# CDR3 edits in a nanobody against a cyclophilin-like domain

A tyrosine, set where a strand gives way to a short loop, marks the site studied on this cyclophilin-like domain-containing protein from Gammaproteobacteria. All structures and outcomes here are computed predictions, and none is a laboratory measurement.

Target sequence: MKVNMKVNQQVYRIELSDTPAARAFAQTLPVTLKMDDLNRNEKFAELAQALPTREARAGTIHAGDIMLYGTQTLVVFYQTFSSDYRYTPLGKIVAPDGLEAGLGEGTAEVTFY

Starting nanobody: EVQLVESGGGLVQPGGSLTLSCAASGFTFSSYVMAWYRQAPGKKRELVAGISTGGRTIYMDSVKGRFTISRDNAKNSVYLQMNSLRAEDTAVYYCATAKNRGLELMRRADFWELWGQGTLVTVSS

Predicted complex (target, then binder):
């Protein structure tokens, strides 16, 4: 299942997982979110509604991973690192090269469609 | 200067009560989410209770029904009412703040932008 992420005139292709959470996320599209930066490794935003969850420890997070924290916090990772936090995976950006630069510093306006 | 100053800690017997206060200064308090965290010896700092700008609350399971977080925006203060205290509530309690966070992110210690110095609560016979 494929969707797009647009930020600052750049479009990234996302491959969503075949899971209840990813399907529920896809059903909310299109959506524009103000995504805040955290720890210089991720952007996040609170979704309007909770999604179904199946949390697991992240282990190694890769740049381009898209996950749900809790029930309604969407997270787009742009760094590769290890994490002990639990997330519900949603999908990944197919070609994440240059993603950090594409997202920019600080808050980004991101459209999923 | 941006500060969070906790007060109200002390020694209390099991079953007793205590009110913690956190006074905030140097920022627009009403725009910030607030939390109480605690750290017991040898343990990681963990969320006790959090309160959003709109007054929605979150609690760790072990304190639900015993602790109440509240905020008074006119006084730039957040409070933690602790009732039915137990020995395992013994810890240093920290006030924390961050701008524009959702309730779920309050459980992550790395989301908090400013921390107080802490106030010690000892629950002992």
């Amino acid at each position: 299942m494929k969707v797009n992420m647009k930020v600052n005139q750049q479009v990234y292709r996302i491959e969503l997982s075949d899971t209840p959470a990813a399907r529920a996320f896809a059903q909310t599209l299109p959506v524009t979110l103000k995504m805040d930066d955290l720890n210089r490794n991720e952007k996040f935003a609170e979704l309007a509604q909770a999604l179904p969850t199946r949390e697991a420890r992240a282990g190694t997070i890769h740049a381009g991973d898209i996950m749900l924290y809790g029930t309604q916090t969407l997270v787009v990772f742009y760094q590769t690192f290890s994490s002990d936090y639990r997330y519900t995976p949603l999908g990944k950006i197919v070609a994440p090269d240059g993603l950090e630069a594409g997202l920019g510093e600080g808050t980004a306006e991101v459209t999923f469609y | 200067e941006v500060q969070l100053v906790e007060s109200g800690g002390g020694l209390v017997q099991p079953g007793g009560s205590l009110t913690l206060s956190c006074a905030a200064s140097g920022f627009t308090f009403s725009s910030y989410v607030m939390a109480w965290y605690r750290q017991a010896p040898g343990k990681k700092r963990e969320l006790v209770a959090g309160i959003s700008t709109g007054g929605r609350t979150i609690y760790m399971d072990s304190v639900k029904g015993r602790f109440t977080i509240s905020r008074d925006n006119a006084k730039n203060s957040v409070y933690l009412q602790m009732n039915s205290l137990r020995a395992e509530d013994t810890a240093v309690y920290y006030c924390a703040t961050a701008k524009n966070r959702g309730l779920e992110l309050m459980r992550r210690a790395d989301f908090w932008e400013l921390w107080g110095q802490g106030t010690l609560v000892t629950v002992s016979s």

Numbering is sequential along each chain and follows no antibody scheme. The tyrosine is target Tyr69, which the binder approaches through Glu104, Leu105 and Arg108 of its CDR3 loop. Nearby, binder Asp110 meets target Asn39 and Tyr85, and binder Phe111 rests on target Leu38. Each mutant is made from, and compared with, the incumbent, the best binder design so far.

1. The p.Arg101Ile mutant scores below the starting design, which remains the incumbent. Binder Arg101 only grazes target Asp36 and Phe44, yet the mutant cannot be placed reliably on the target. Such faint contacts do not explain the result.

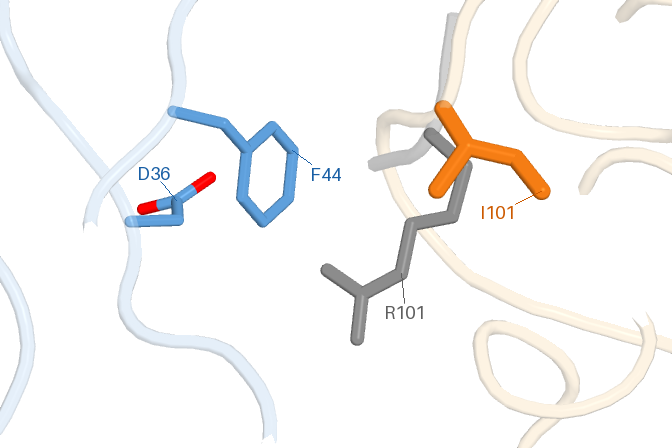
The p.Arg101Ile edit beside target Asp36 and Phe44, with the old side chain gray, the new one orange and target residues blue. Only one of the repeated predictions is pictured each time, with dashes for its possible hydrogen bonds; a bond that most other predictions lack is treated as absent in the text.

2. With p.Glu104Asp, the design scores below the incumbent. Binder Glu104 lies against target Tyr69, Gly70 and Thr71, and hydrogen-bonds to the backbone of Thr71, Gln72 and Thr73 and to both threonine side chains. The mutant's position is uncertain. Aspartate keeps the charge but is one methylene shorter, and probably cannot reach this network.

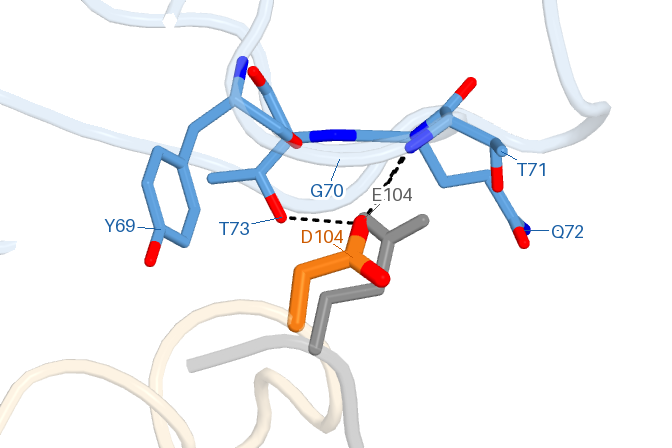
The p.Glu104Asp edit with target Tyr69 through Thr73.

3. The p.Glu104Leu edit also scores below the incumbent. Leucine offers a hydrocarbon surface but cannot accept the hydrogen bonds that glutamate receives from target Thr71 through Thr73. This may be why no dependable complex emerges.

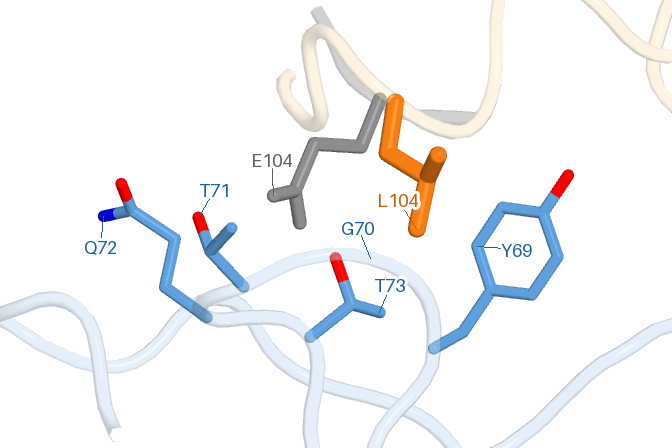
The p.Glu104Leu mutant overlaid on the earlier pose, with target Tyr69 through Thr73.

4. Combining p.Asn100Arg and p.Leu105Trp gives a mutant that scores below the incumbent. Binder Asn100 brushes target Asp36, while binder Leu105 nestles among target Phe44, Tyr69 and Thr73. The mutant has no settled placement. Tryptophan may be too bulky for that space, but the effects of the two edits are not separated.

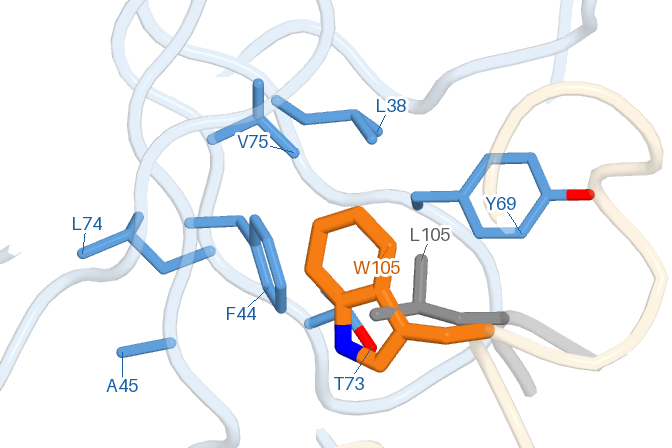
The p.Leu105Trp edit overlaid on the earlier pose, among target residues including Leu38, Phe44, Tyr69 and Thr73.

5. Together, p.Glu104Ala and p.Arg107Pro score below the incumbent, and the modelled arrangement is unreliable. Alanine removes the carboxylate that engages target Thr71 through Thr73. Binder Arg107 only skims target Tyr69, although proline there could distort CDR3. Either edit may contribute.

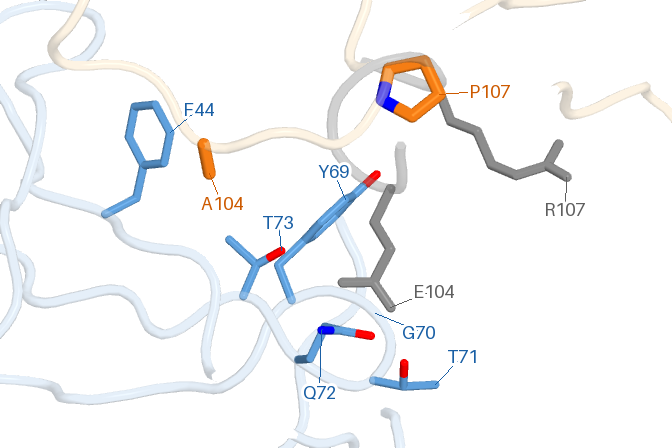
The p.Glu104Ala and p.Arg107Pro edits overlaid on the earlier pose, with target Phe44 and Tyr69 through Thr73.

6. The p.Arg108Gln mutant scores below the incumbent. Binder Arg108 forms a salt bridge with target Glu42, lies against Tyr69 and Tyr85, and hydrogen-bonds to Tyr87. Glutamine's contacts cannot be assigned, but a shorter, neutral side chain plausibly suits this acidic and aromatic patch less well.

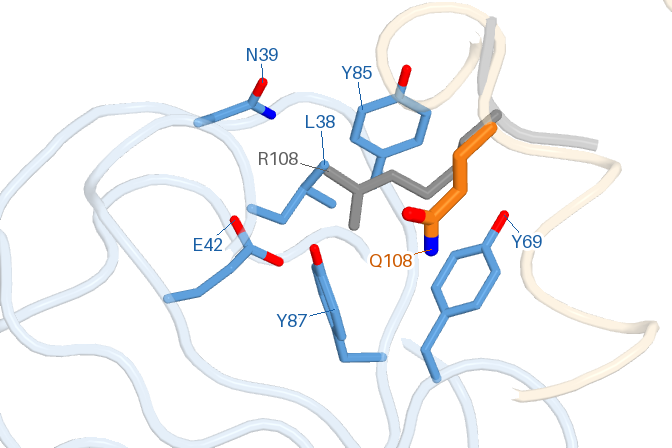
The p.Arg108Gln mutant overlaid on the earlier pose, near target Glu42, Tyr69, Tyr85 and Tyr87.

7. Carrying p.Phe111Leu, the design scores below the incumbent. The ring of binder Phe111 covers target Leu38, whereas the leucine mutant finds no convincing position. Hydrophobicity alone seems insufficient, and the ring's size or flatness may matter.

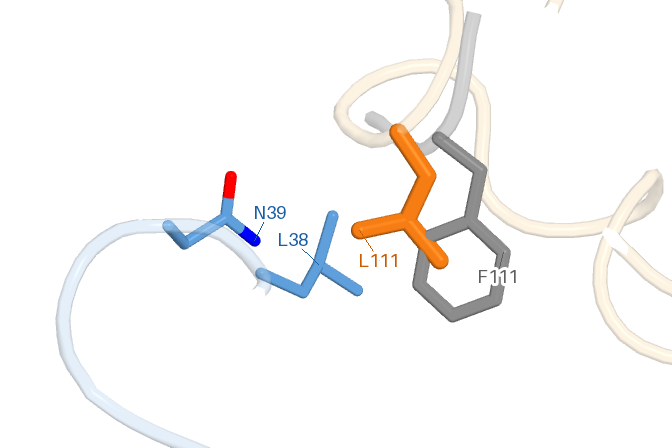
The p.Phe111Leu mutant overlaid on the earlier pose, beside target Leu38 and Asn39.

8. The p.Gly102Asn mutant scores above the incumbent and replaces it. Binder Gly102 has only a marginal contact with target Glu46. Asparagine settles against target Phe44 and Thr73 and hydrogen-bonds to the threonine. The gain likely comes from a small amide that fills unused space and finds a polar partner.

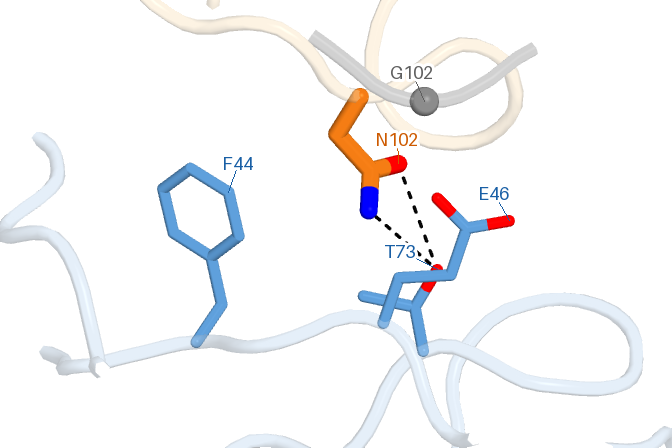
The p.Gly102Asn edit with target Phe44, Glu46 and Thr73.

9. The pair p.Asn100Arg and p.Ala109Pro scores above the incumbent, and both edits are carried forward. Binder Asn100 by now rests on target Phe44; arginine keeps that contact, reaches Leu38 and hydrogen-bonds to the Asp37 backbone. Binder Ala109 makes a backbone hydrogen bond to target Tyr85, a residue that proline merely brushes. Added contact or a stiffer loop could each help, so neither edit takes sole credit.

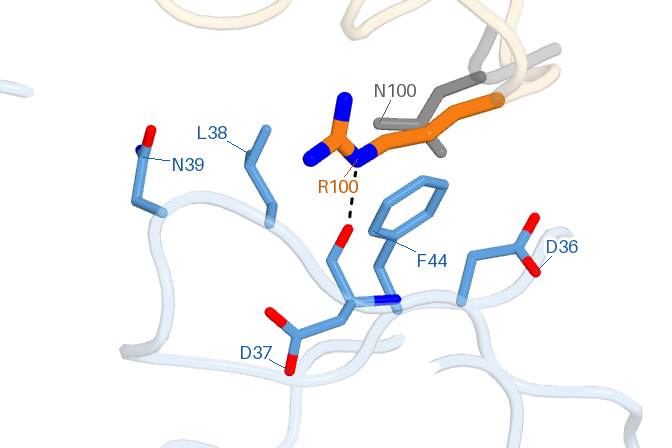
The p.Asn100Arg edit with target Asp36 through Asn39 and Phe44.

10. With p.Glu113Asp, the design scores far below the incumbent. Binder Glu113 has no persistent contact with the target, yet shortening it leaves the complex poorly defined. The contacts offer no explanation, though an effect on CDR3 shape is possible.

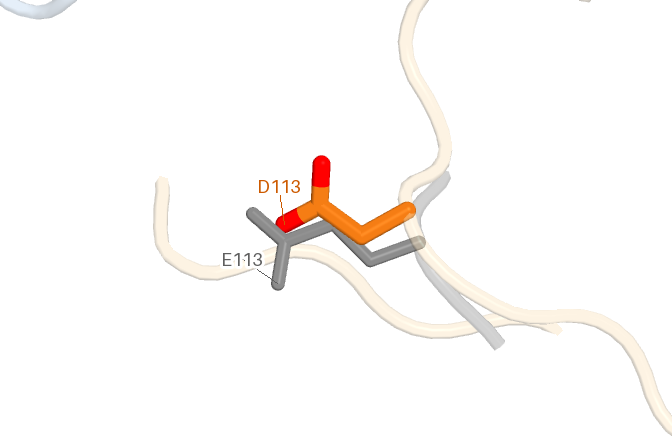
The p.Glu113Asp edit, with no target residue close enough to draw.

11. The p.Glu104Tyr mutant scores far below the incumbent and cannot be positioned with confidence. A bulky phenol is unlikely to reproduce glutamate's hydrogen bonds to target Thr71 through Thr73. Alongside the aspartate and leucine mutants, this suggests that both reach and a carboxylate are needed.

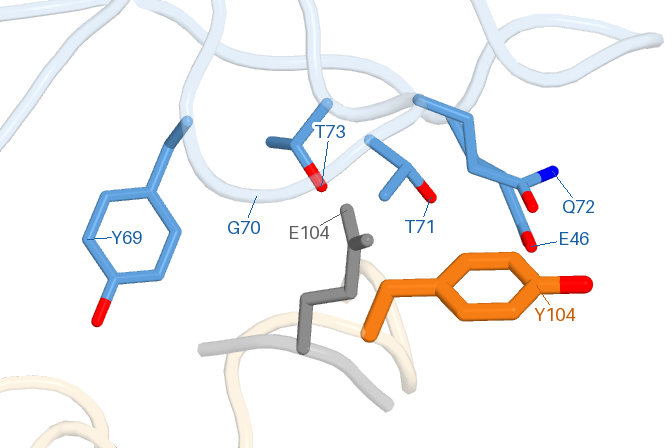
The p.Glu104Tyr mutant overlaid on the earlier pose, with target Glu46 and Tyr69 through Thr73.

12. Introducing p.Arg108Phe yields a design that scores far below the incumbent. In this incumbent, binder Arg108 lies against target Tyr69 and Tyr85 and hydrogen-bonds to Tyr87. The mutant's placement is doubtful. Phenylalanine could in principle pack between tyrosines, but it lacks the charge and hydrogen-bond donors that this patch appears to favor.

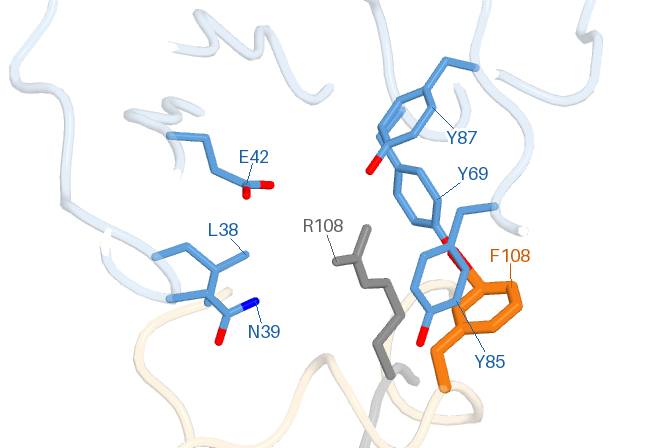
The p.Arg108Phe edit near target Glu42, Tyr69, Tyr85 and Tyr87.

13. The p.Arg101Asn edit scores above the incumbent and is kept. Arginine grazes target Asp36 and Phe44, and asparagine grazes only Phe44, while binder Leu105 gains contact with target Leu38. The benefit is probably indirect. Since isoleucine here fares poorly in the starting design, the loop may prefer a small polar residue.

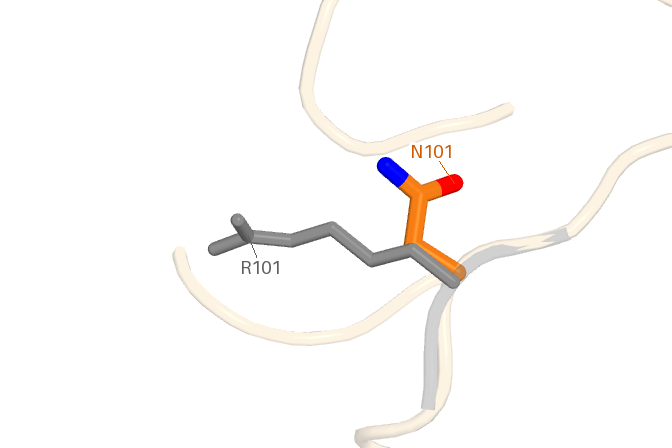
The p.Arg101Asn edit, with no target residue near enough to show.

14. Applied to the new incumbent, p.Arg108Gln scores far below it, again without a trustworthy complex. Binder Arg108 here pairs with target Glu42 and engages Tyr69, Tyr85 and Tyr87. The edits retained elsewhere apparently cannot compensate for its removal.

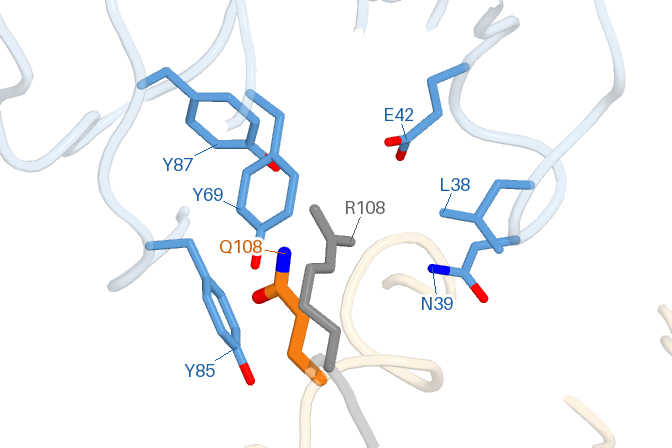
The p.Arg108Gln edit among target Glu42, Tyr69, Tyr85 and Tyr87.

15. The p.Asn102Ala mutant scores below the incumbent. Alanine still rests on target Phe44 but gives up asparagine's hydrogen bond to Thr73, and binder Leu105 loses contact with target Leu38. Asparagine outranks both glycine and alanine, which points to a role for its amide.

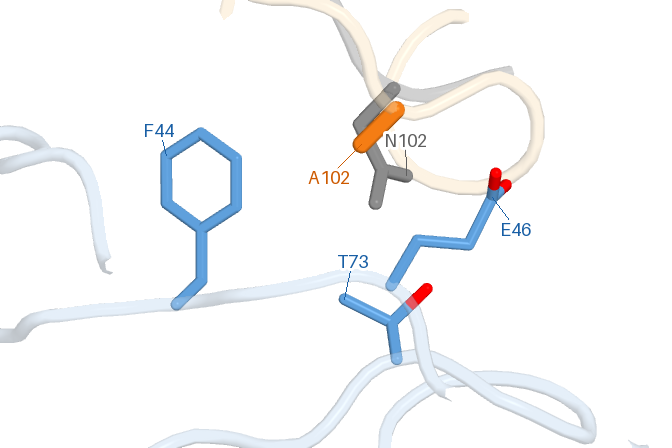
The p.Asn102Ala edit with target Phe44, Glu46 and Thr73.

16. The reversion p.Arg100Asn scores above the incumbent and is adopted. Arginine lies against target Leu38 and Phe44, whereas asparagine keeps Phe44 and hydrogen-bonds to the Asp37 backbone. Binder Pro109 now packs against target Tyr85, and the backbone of binder Asp110 gains hydrogen bonds to target Asn39 and Tyr85, although binder Leu105 loses target Leu38. In this background, the smaller residue may let the loop seat better.

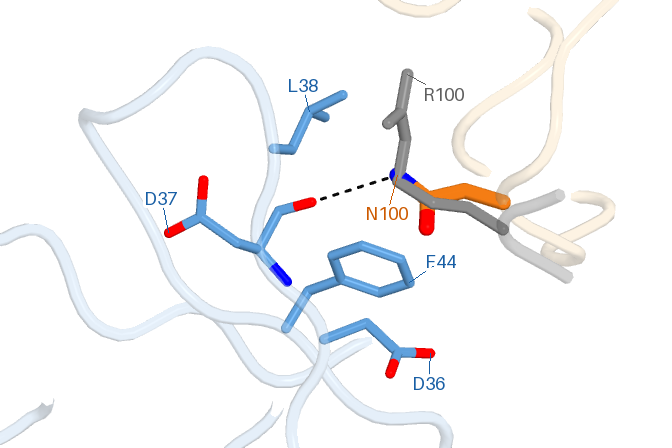
The p.Arg100Asn edit with target Asp36, Asp37, Leu38 and Phe44.

The best design overall is mutant 16, which scores far above the start and has a confidently predicted interface. It carries p.Arg101Asn, p.Gly102Asn and p.Ala109Pro, with position 100 back at its original asparagine.

Final nanobody: EVQLVESGGGLVQPGGSLTLSCAASGFTFSSYVMAWYRQAPGKKRELVAGISTGGRTIYMDSVKGRFTISRDNAKNSVYLQMNSLRAEDTAVYYCATAKNNNLELMRRPDFWELWGQGTLVTVSS

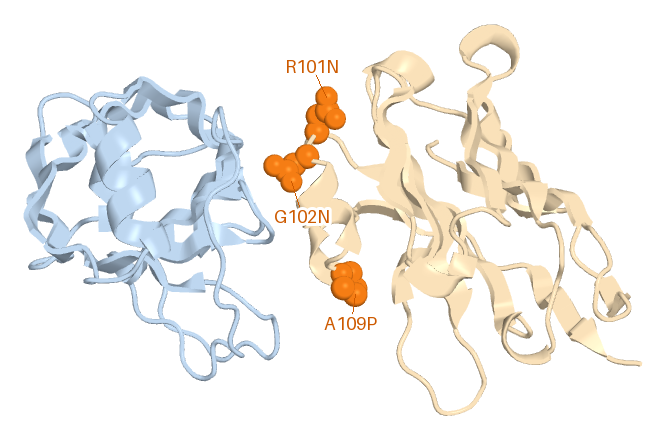
The final complex, with the target pale blue, the binder pale orange and side chains that differ from the start as orange spheres.

For this target, the predictions favor a CDR3 anchored by long, charged side chains around target Tyr69. Binder Glu104 supplies a carboxylate that reaches the backbone and hydroxyls of the target's Thr71 to Thr73 segment. Binder Arg108 supplies a cation for target Glu42 and the neighboring tyrosines. Hydrophobic packing comes from binder Leu105, against target Phe44, Tyr69 and Thr73, and from the aromatic ring of binder Phe111, over target Leu38.

Around this core, the predictions favor small amides at binder positions 100 to 102. Asn100 and Asn102 both rest on target Phe44 and hydrogen-bond to target Asp37 and Thr73, respectively, while binder Asn101 seems to act indirectly. Binder Pro109 and Asp110 meet target Tyr85, Asp110 also bonds to target Asn39, and Arg56 of the binder's CDR2 pairs with target Glu46, though none of these positions is tested alone.

The predictions argue against shortening Glu104 or removing its carboxylate, neutralizing Arg108, reducing Phe111 to leucine and stripping the amide from Asn102. Tryptophan at binder position 105 and proline at 107 are suspect, but appear only in paired edits. Isoleucine at 101 and aspartate at 113 are also disfavored, so a binder position with little target contact is not necessarily free to change.